# Mutating an antibody Fv against a KTSC domain-containing protein

Target, a KTSC domain-containing protein from Enterobacterales: MERYKNLGGTSGVVCYEIAGDAITVEFQDGSAYLYNSMKPGLRAVQQMQQLASTGRGLNSFINTRVRKNYARKLR

Starting Fv, with VH and VL each numbered sequentially: VH: QVQLVQSGAEVKKPGASVKVSCKASGYTFTNHIFHWVRQAPGQGLEWMGTILPSSGSTNYAQKFQGRVSMTRDTSTSTVYMELSSLRYEDTAVYYCAREANYYDDDDDSSSQLELVYWGQGTLVTVSS VL: QSVLTQPASVSGSPGQSITISCTGTSSDVGRLALVSWYQQHPGKAPKLMIYEDTKRASGVSSRFSGSKSGNTASLTISGLQAEDEADYYCFSQLSVSSLVFGGGTKLTVL

The predicted pose of the binder on its target:
Amino acid sequence: MERYKNLGGTSGVVCYEIAGDAITVEFQDGSAYLYNSMKPGLRAVQQMQQLASTGRGLNSFINTRVRKNYARKLR
Amino acid sequence: QVQLVQSGAEVKKPGASVKVSCKASGYTFTNHIFHWVRQAPGQGLEWMGTILPSSGSTNYAQKFQGRVSMTRDTSTSTVYMELSSLRYEDTAVYYCAREANYYDDDDDSSSQLELVYWGQGTLVTVSS
Amino acid sequence: QSVLTQPASVSGSPGQSITISCTGTSSDVGRLALVSWYQQHPGKAPKLMIYEDTKRASGVSSRFSGSKSGNTASLTISGLQAEDEADYYCFSQLSVSSLVFGGGTKLTVL
């Protein structure tokens, strides 16, 4: 997984992994979630992939647009 | 009844390719994630990749990147796994498997990794 | 090599209880992911026994139970029977592209 840059400085996102039409996001509490084209859907995942790579806004997007609509809780 | 029926055994030479099919019946084909898993003789299970039949999206184990291609045909409810540049160590039984859960608007929790339905396996032998 | 380590073999006598372990190799910031367990008899496809660490799959005997403590998941089989003699695998998704079986454990019933 790749380290999230956290350019805003206050994000709870620690790292992520992009593969295909999906993304894994890990948070500071050790939890990790899978997001894919089924949940939350391809457009949302593509936005998440871009925000993850940029290092800003990923946690806010998850909290406001995605919420609990993840494909799988990993840990 | 959910059934996964795989294509028959194959014998291939090193450097060739093999394409294994897995025909699904008894449910709505596009709603569930498929996995390919192989097992070399006397060895453990090895995950190869997933395919989402709804979009055709795939994720492959790094070991197989560049050699594996997983596809589906929604009109025949069939998923495929093609492995190229075959080596002797690719001799194995290849399984398709389907997850039990599909994504449902009624369920607010995630789908869990549950490989409930398995094909019968396809023996691929790589021999000179 | 597998990131999930299982003992190569375990054995027990009919009526006894045995436990098969599955240990993650390391975690920088996370814990062991959710684990499922599969039983495989010779020449057969694997059968799901336990998912989400502790939940029995449909039709699986209550003699099978799963647990997890720290970075180790465990499959416990009580009241061992001859039919329990098989290979057992733990399985977990660590990330979108990392789905891993343990190396497998051969259970012998003596």

All structures and binding effects described here were computed, and none has been tested by experiment.

## VH I33L/D108G/L113Y

Predicted binding was far weaker than for the starting Fv, which remained the working design. VH Leu113 in CDR-H3 had rested against target Arg72, while VH Ile33 and Asp108 contributed little contact. A bulkier tyrosine may have crowded the arginine, but the variant had no reliable bound model to show this.

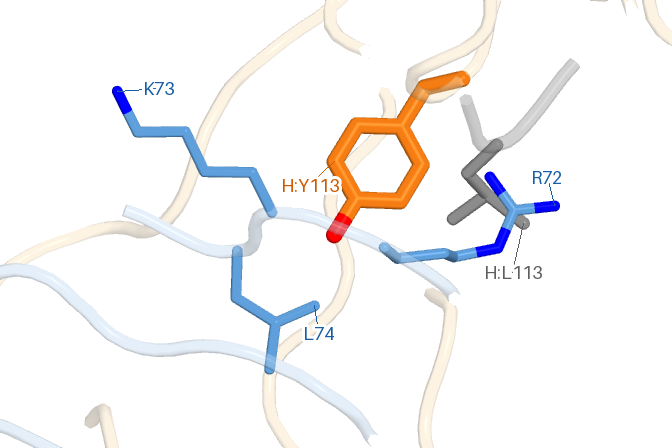
VH L113Y near target Arg72, Lys73 and Leu74, with the old side chain gray, the new one orange and target residues blue. Each close-up shows one of several predicted models, with close polar atoms joined by dashes; the discussion ignores those that don't recur across predictions.

## VH S54D/L113K and VL R31G

The calculation strongly disfavored this variant and could not place it confidently. Lysine at VH 113 may have been repelled by target Arg72, where leucine had offered a neutral surface. VH Ser54 and VL Arg31 had only grazed target Met38 and Arg75, respectively.

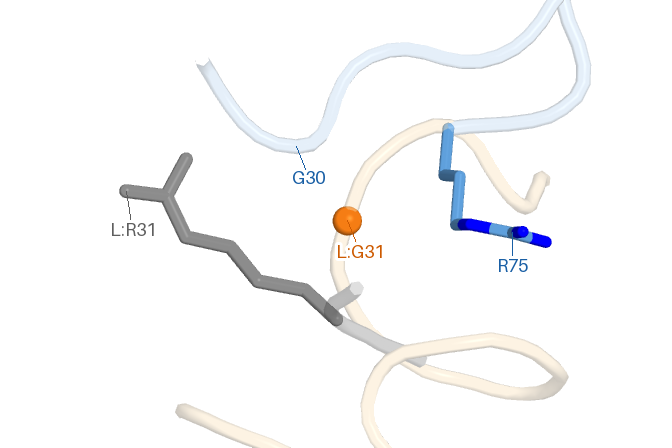
VL R31G near target Gly30 and Arg75, with the variant overlaid on the earlier pose.

## VH Y103S and VL L34P/V96I

Predicted affinity decreased sharply, and no dependable complex emerged. Serine removed the VH ring that had lain against target Met38 and Lys39. Proline, which cannot donate a backbone hydrogen bond, may have disrupted the pairing of VL Leu34 with target Leu74. Isoleucine enlarged VL Val96, already nestled among target Glu17, Ala19, Ala22 and Leu34.

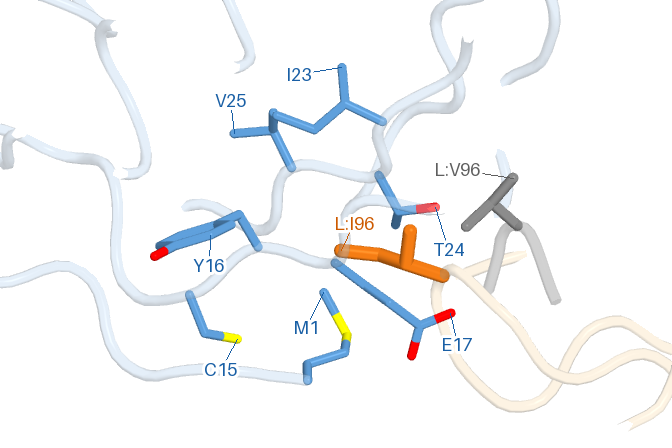
VL V96I near target Glu17, Ile23 and Thr24, with the variant overlaid on the earlier pose.

## VH S57K/Y103W and VL S97V

This variant was expected to be a much weaker binder, with an uncertain binding mode. VH Ser57 had hydrogen-bonded to target Asp21, and VL Ser97 to target Glu17. Both lost hydroxyls suited to these carboxylates, while tryptophan demanded more room beside target Met38 and Lys39. Any of these changes could have contributed.

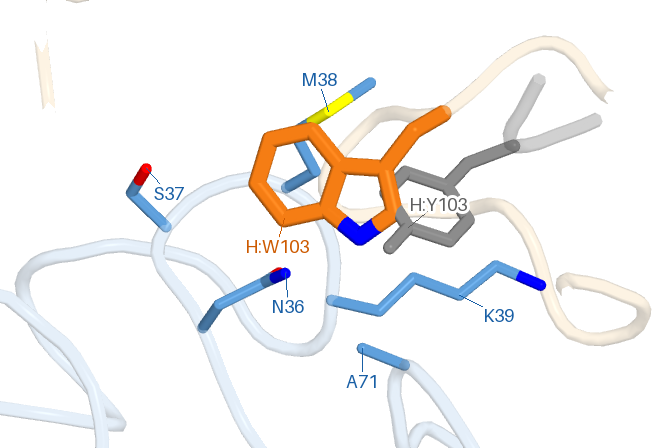
VH Y103W near target Met38, Lys39 and Ala71, with the variant overlaid on the earlier pose.

## VH I33N and VL S97K

The pair was expected to reduce affinity greatly and gave no trustworthy pose. Although lysine complements target Glu17 in charge, it may have been too long to reproduce the close hydrogen bonding of VL Ser97. VH Ile33 had only brushed target Asn36. The starting Fv remained the working design.

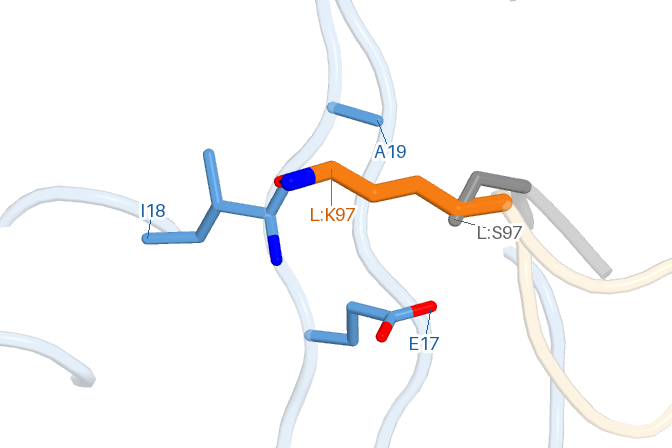
VL S97K near target Glu17, Ile18 and Ala19.

## VH H32S/S54N and VL L94Y

Predicted affinity increased, and this variant became the working design. In CDR-L3, VL Tyr94 kept leucine's backbone hydrogen bond to target Arg75 and added packing against Arg75 and Met1, side chains that suit an aromatic face. VH Asn54 sat more closely against target Met38, while VH 32 stayed out of contact. Elsewhere, VH Ser55 gained a hydrogen bond to target Ser37. No single mutation could be credited.

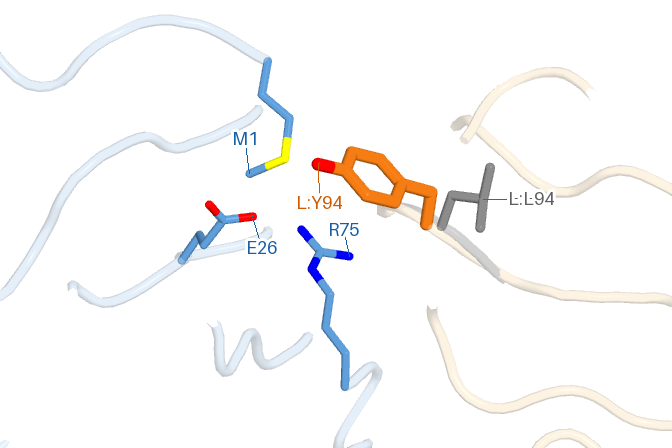
VL L94Y near target Met1, Glu26 and Arg75.

## VL V29I/Y94L

Predicted binding was much weaker. Restoring leucine at VL 94 preserved the backbone bond to target Arg75 but gave up the packing with Met1 and Arg75. VL Ile29, like valine, made only glancing contact, and VH Ser111 lost a bond to the target Ala71 backbone. Removing the ring plausibly explained part of the drop.

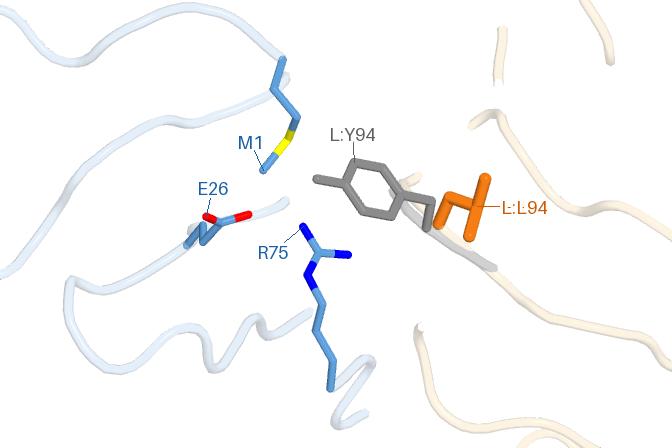
VL Y94L near target Met1, Glu26 and Arg75.

## VH N59W/Y102V/L113W

The calculation strongly disfavored these mutations, and the Fv shifted on the target. VH Trp59 gained packing with target Ala22, but VH Val102 lost tyrosine's hydrogen bond to target Asn36 and its contact with Met38. VH Trp113 no longer engaged target Arg72, suggesting that extra bulk was a poor substitute for leucine's fit.

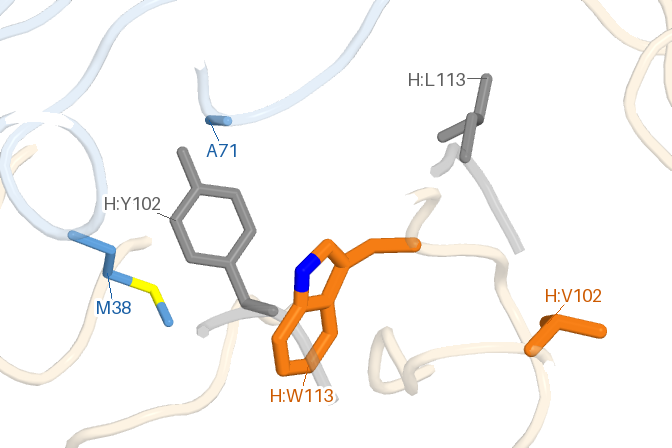
VH Y102V/L113W near target Met38 and Ala71, with the old binder overlaid on the new pose.

## VH S57G and VL L34Y

This variant was expected to be a stronger binder and became the working design. VL Tyr34 in CDR-L1 retained the backbone pairing with target Leu74 and extended its packing to Lys73 and Arg75, whose long side chains can lie along a ring. VH Gly57 gave up serine's hydrogen bond to target Asp21, while VH Asn54 gained one to target Ser37. The new contacts apparently outweighed the losses.

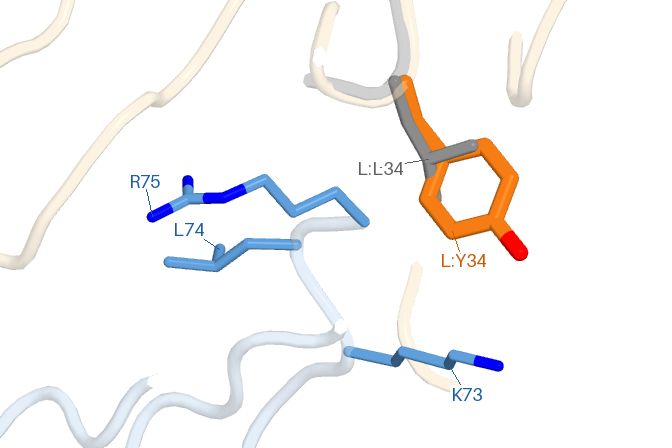
VL L34Y near target Lys73, Leu74 and Arg75.

## VH L52H/D108A and VL S98G

Predicted affinity decreased. VH His52 lay against target Asn36 just as leucine had, and VH 108 and VL 98 had been marginal to the interface. VH Ser55 lost its bond to target Ser37, but VH Tyr102 gained packing, so the contacts offered no clear explanation.

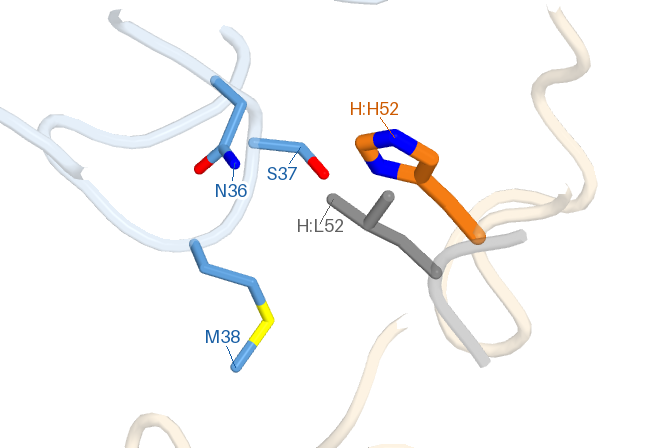
VH L52H near target Asn36, Ser37 and Met38.

## VL Q93T/Y94L

These mutations were expected to reduce affinity. The shorter VL Thr93 touched target Arg72 and Leu74 but lacked glutamine's hydrogen bond to Arg72, and VL Leu94 again lost the packing against target Arg75. A new salt bridge between VH Glu114 and target Arg72 apparently did not compensate.

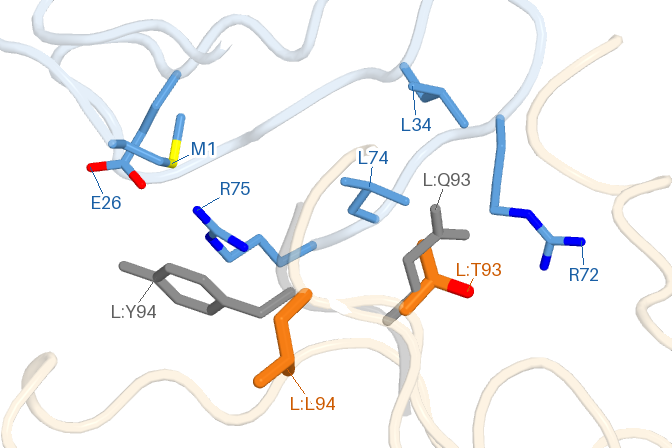
VL Q93T/Y94L near target Arg72, Leu74 and Arg75.

## VH N59V/S111K/E114R

The calculation favored this variant, making it the working design. Where serine had only skimmed the target, VH Lys111 hydrogen-bonded to the backbone of target Lys68 and Tyr70, lay against Tyr70 and paired its own backbone with Lys73. Lysine's reach and terminal amine suit exposed carbonyls. VH Val59 turned a slight contact with target Ala19 into hydrophobic packing, while VH 114 made no steady contact before or after. Their separate contributions were unresolved.

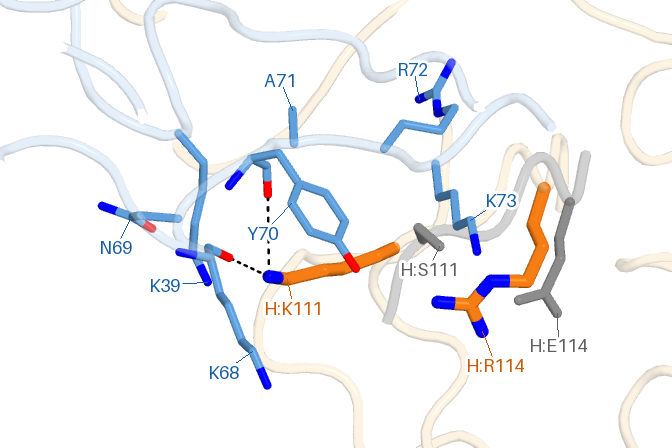
VH S111K/E114R near target Lys68, Tyr70, Arg72 and Lys73.

## VH Y102P/Q112V and VL G30R

Predicted affinity was essentially unchanged, so the working design was kept. VH Pro102 lost tyrosine's packing with target Lys39 and Ala71, whereas VL Arg30 formed a new salt bridge with target Glu26. VH 112 remained peripheral. The gain and loss may have canceled.

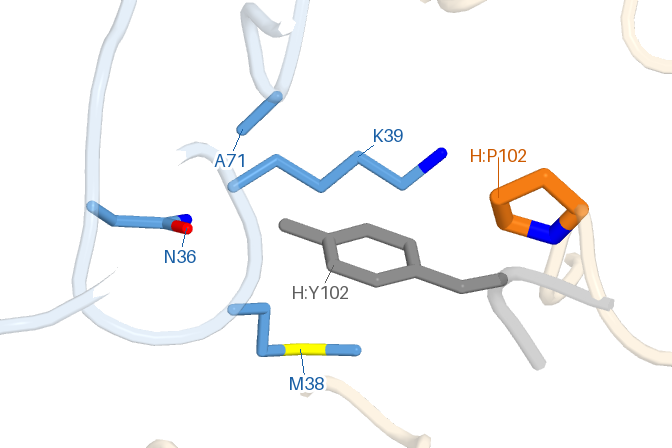
VH Y102P near target Asn36, Met38, Lys39 and Ala71.

## VH Y102V and VL V96I

Predicted binding was weaker. VL Ile96 kept valine's contacts, including the backbone bond to target Thr24, and also reached target Ala22. VH Val102 lost the ring's contacts with target Lys39 and Ala71. That loss, with no new salt bridge to offset it, was the likelier cause.

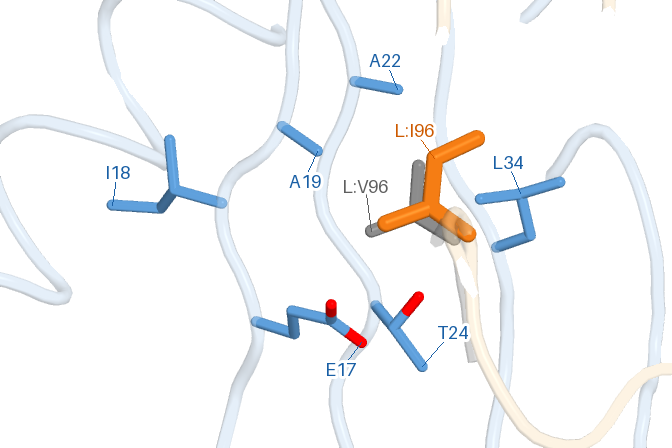
VL V96I near target Glu17, Ala19, Ala22, Thr24 and Leu34.

## VH K111W and VL R31Y/L32E

Predicted affinity fell steeply, leaving no credible bound model. Tryptophan probably could not reproduce the bonds from VH Lys111 to the target Lys68 and Tyr70 backbone. VL Arg31, which had bonded to the target Asp29 backbone and leaned against Arg75, was also lost. VL Leu32 had hardly touched the target.

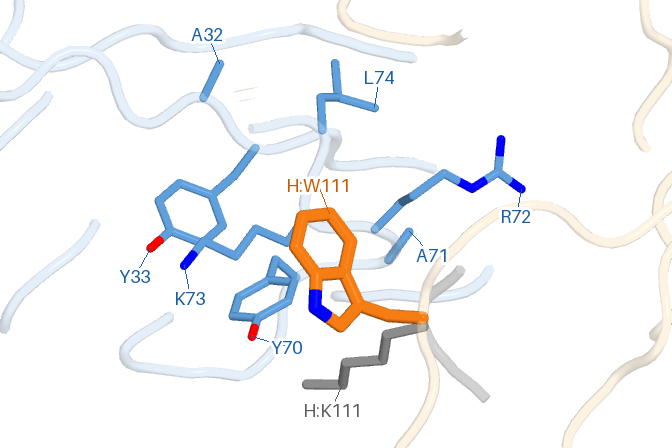
VH K111W near target Tyr70, Ala71, Arg72 and Lys73, with the variant overlaid on the earlier pose.

## VH N54Y and VL L32V/Y94P

This variant was expected to bind far more weakly. VH Asn54 had hydrogen-bonded to both the backbone and side chain of target Ser37, whereas the larger tyrosine only grazed it. VL Pro94 kept the backbone bond to target Arg75 but lost the packing, and VL Val32 fell out of contact. The losses at VH 54 and VL 94 probably both mattered.

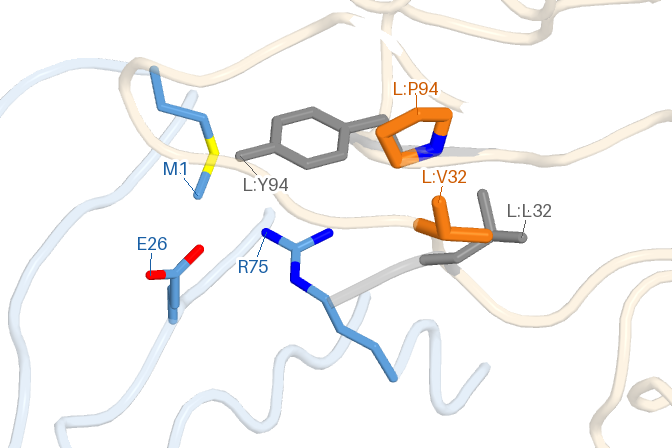
VL L32V/Y94P near target Met1, Glu26 and Arg75.

## VH L52F and VL D28T/S97G

The calculation disfavored this combination. VL Gly97 kept the backbone bond to target Glu17 but lacked serine's hydroxyl bond. VH Phe52 met target Asn36 as leucine had, and VL 28 stayed away from the target. VH Lys111 also lost its bonds to target Tyr70 and Lys73, so the penalty may have arisen at several sites.

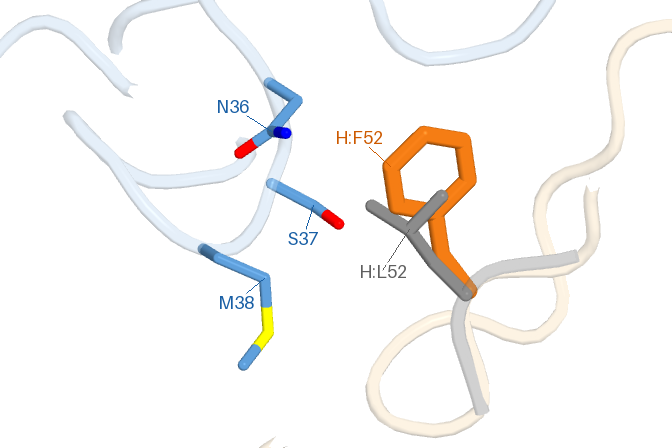
VH L52F near target Asn36, Ser37 and Met38.

## VH G57P and VL Y34N/S95G

Predicted binding was much weaker, and the pose could not be resolved. Asparagine removed the VL ring spanning target Lys73 to Arg75. Glycine removed the side chain of VL Ser95, which had bonded to target Glu17 and touched Met1 and Thr24. Proline at VH 57 may also have strained CDR-H2.

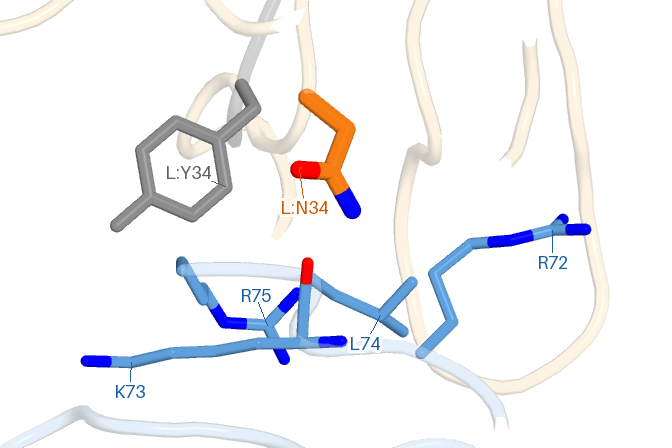
VL Y34N near target Lys73, Leu74 and Arg75, with the variant overlaid on the earlier pose.

## The final design

The best design carried VH H32S/S54N/S57G/N59V/S111K/E114R and VL L34Y/L94Y. Its predicted binding was far stronger than that of the starting Fv, and its interface was modeled confidently.

Final sequence: VH: QVQLVQSGAEVKKPGASVKVSCKASGYTFTNSIFHWVRQAPGQGLEWMGTILPNSGGTVYAQKFQGRVSMTRDTSTSTVYMELSSLRYEDTAVYYCAREANYYDDDDDSSKQLRLVYWGQGTLVTVSS VL: QSVLTQPASVSGSPGQSITISCTGTSSDVGRLAYVSWYQQHPGKAPKLMIYEDTKRASGVSSRFSGSKSGNTASLTISGLQAEDEADYYCFSQYSVSSLVFGGGTKLTVL

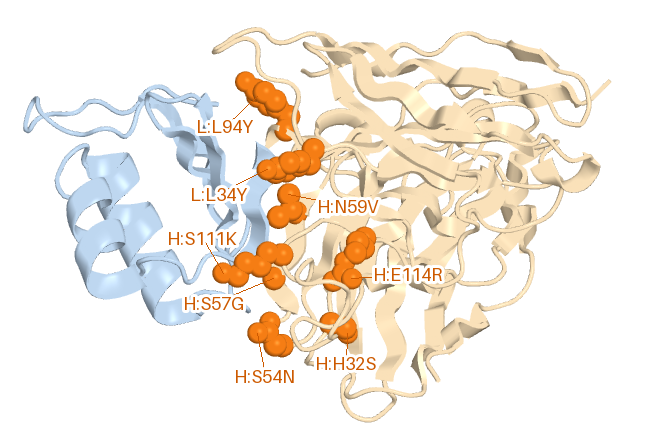
The final complex, with the target pale blue, the Fv pale orange and side chains that differ from the start as orange spheres.

## What this target wants from a binder

The predictions favored extensive contact with the target's C-terminal segment. Tyrosines at VL 34 and 94 covered target Lys73 to Arg75, and VH Lys111 reached the backbone around target Lys68 and Tyr70. Target Arg72 was held by an acid at VH Glu99, an amide at VL Gln93 and an aliphatic side chain at VH Leu113.

Around target Glu17, the models favored small hydroxyls at VL 95 and 97, flanking a compact hydrophobic residue at VL 96. VH Asn54 and Ser55 supplied short polar partners for target Ser37, VH Val59 covered target Ala19, and VH Tyr102 lay against target Lys39 and Ala71.

The calculations argued against removing the VL tyrosines, replacing VL Ser97, adding bulk at VH 54, or placing an aromatic or basic residue at VH 113. Because mutations were always made in groups, these preferences remain inferences, best supported where a pattern recurred.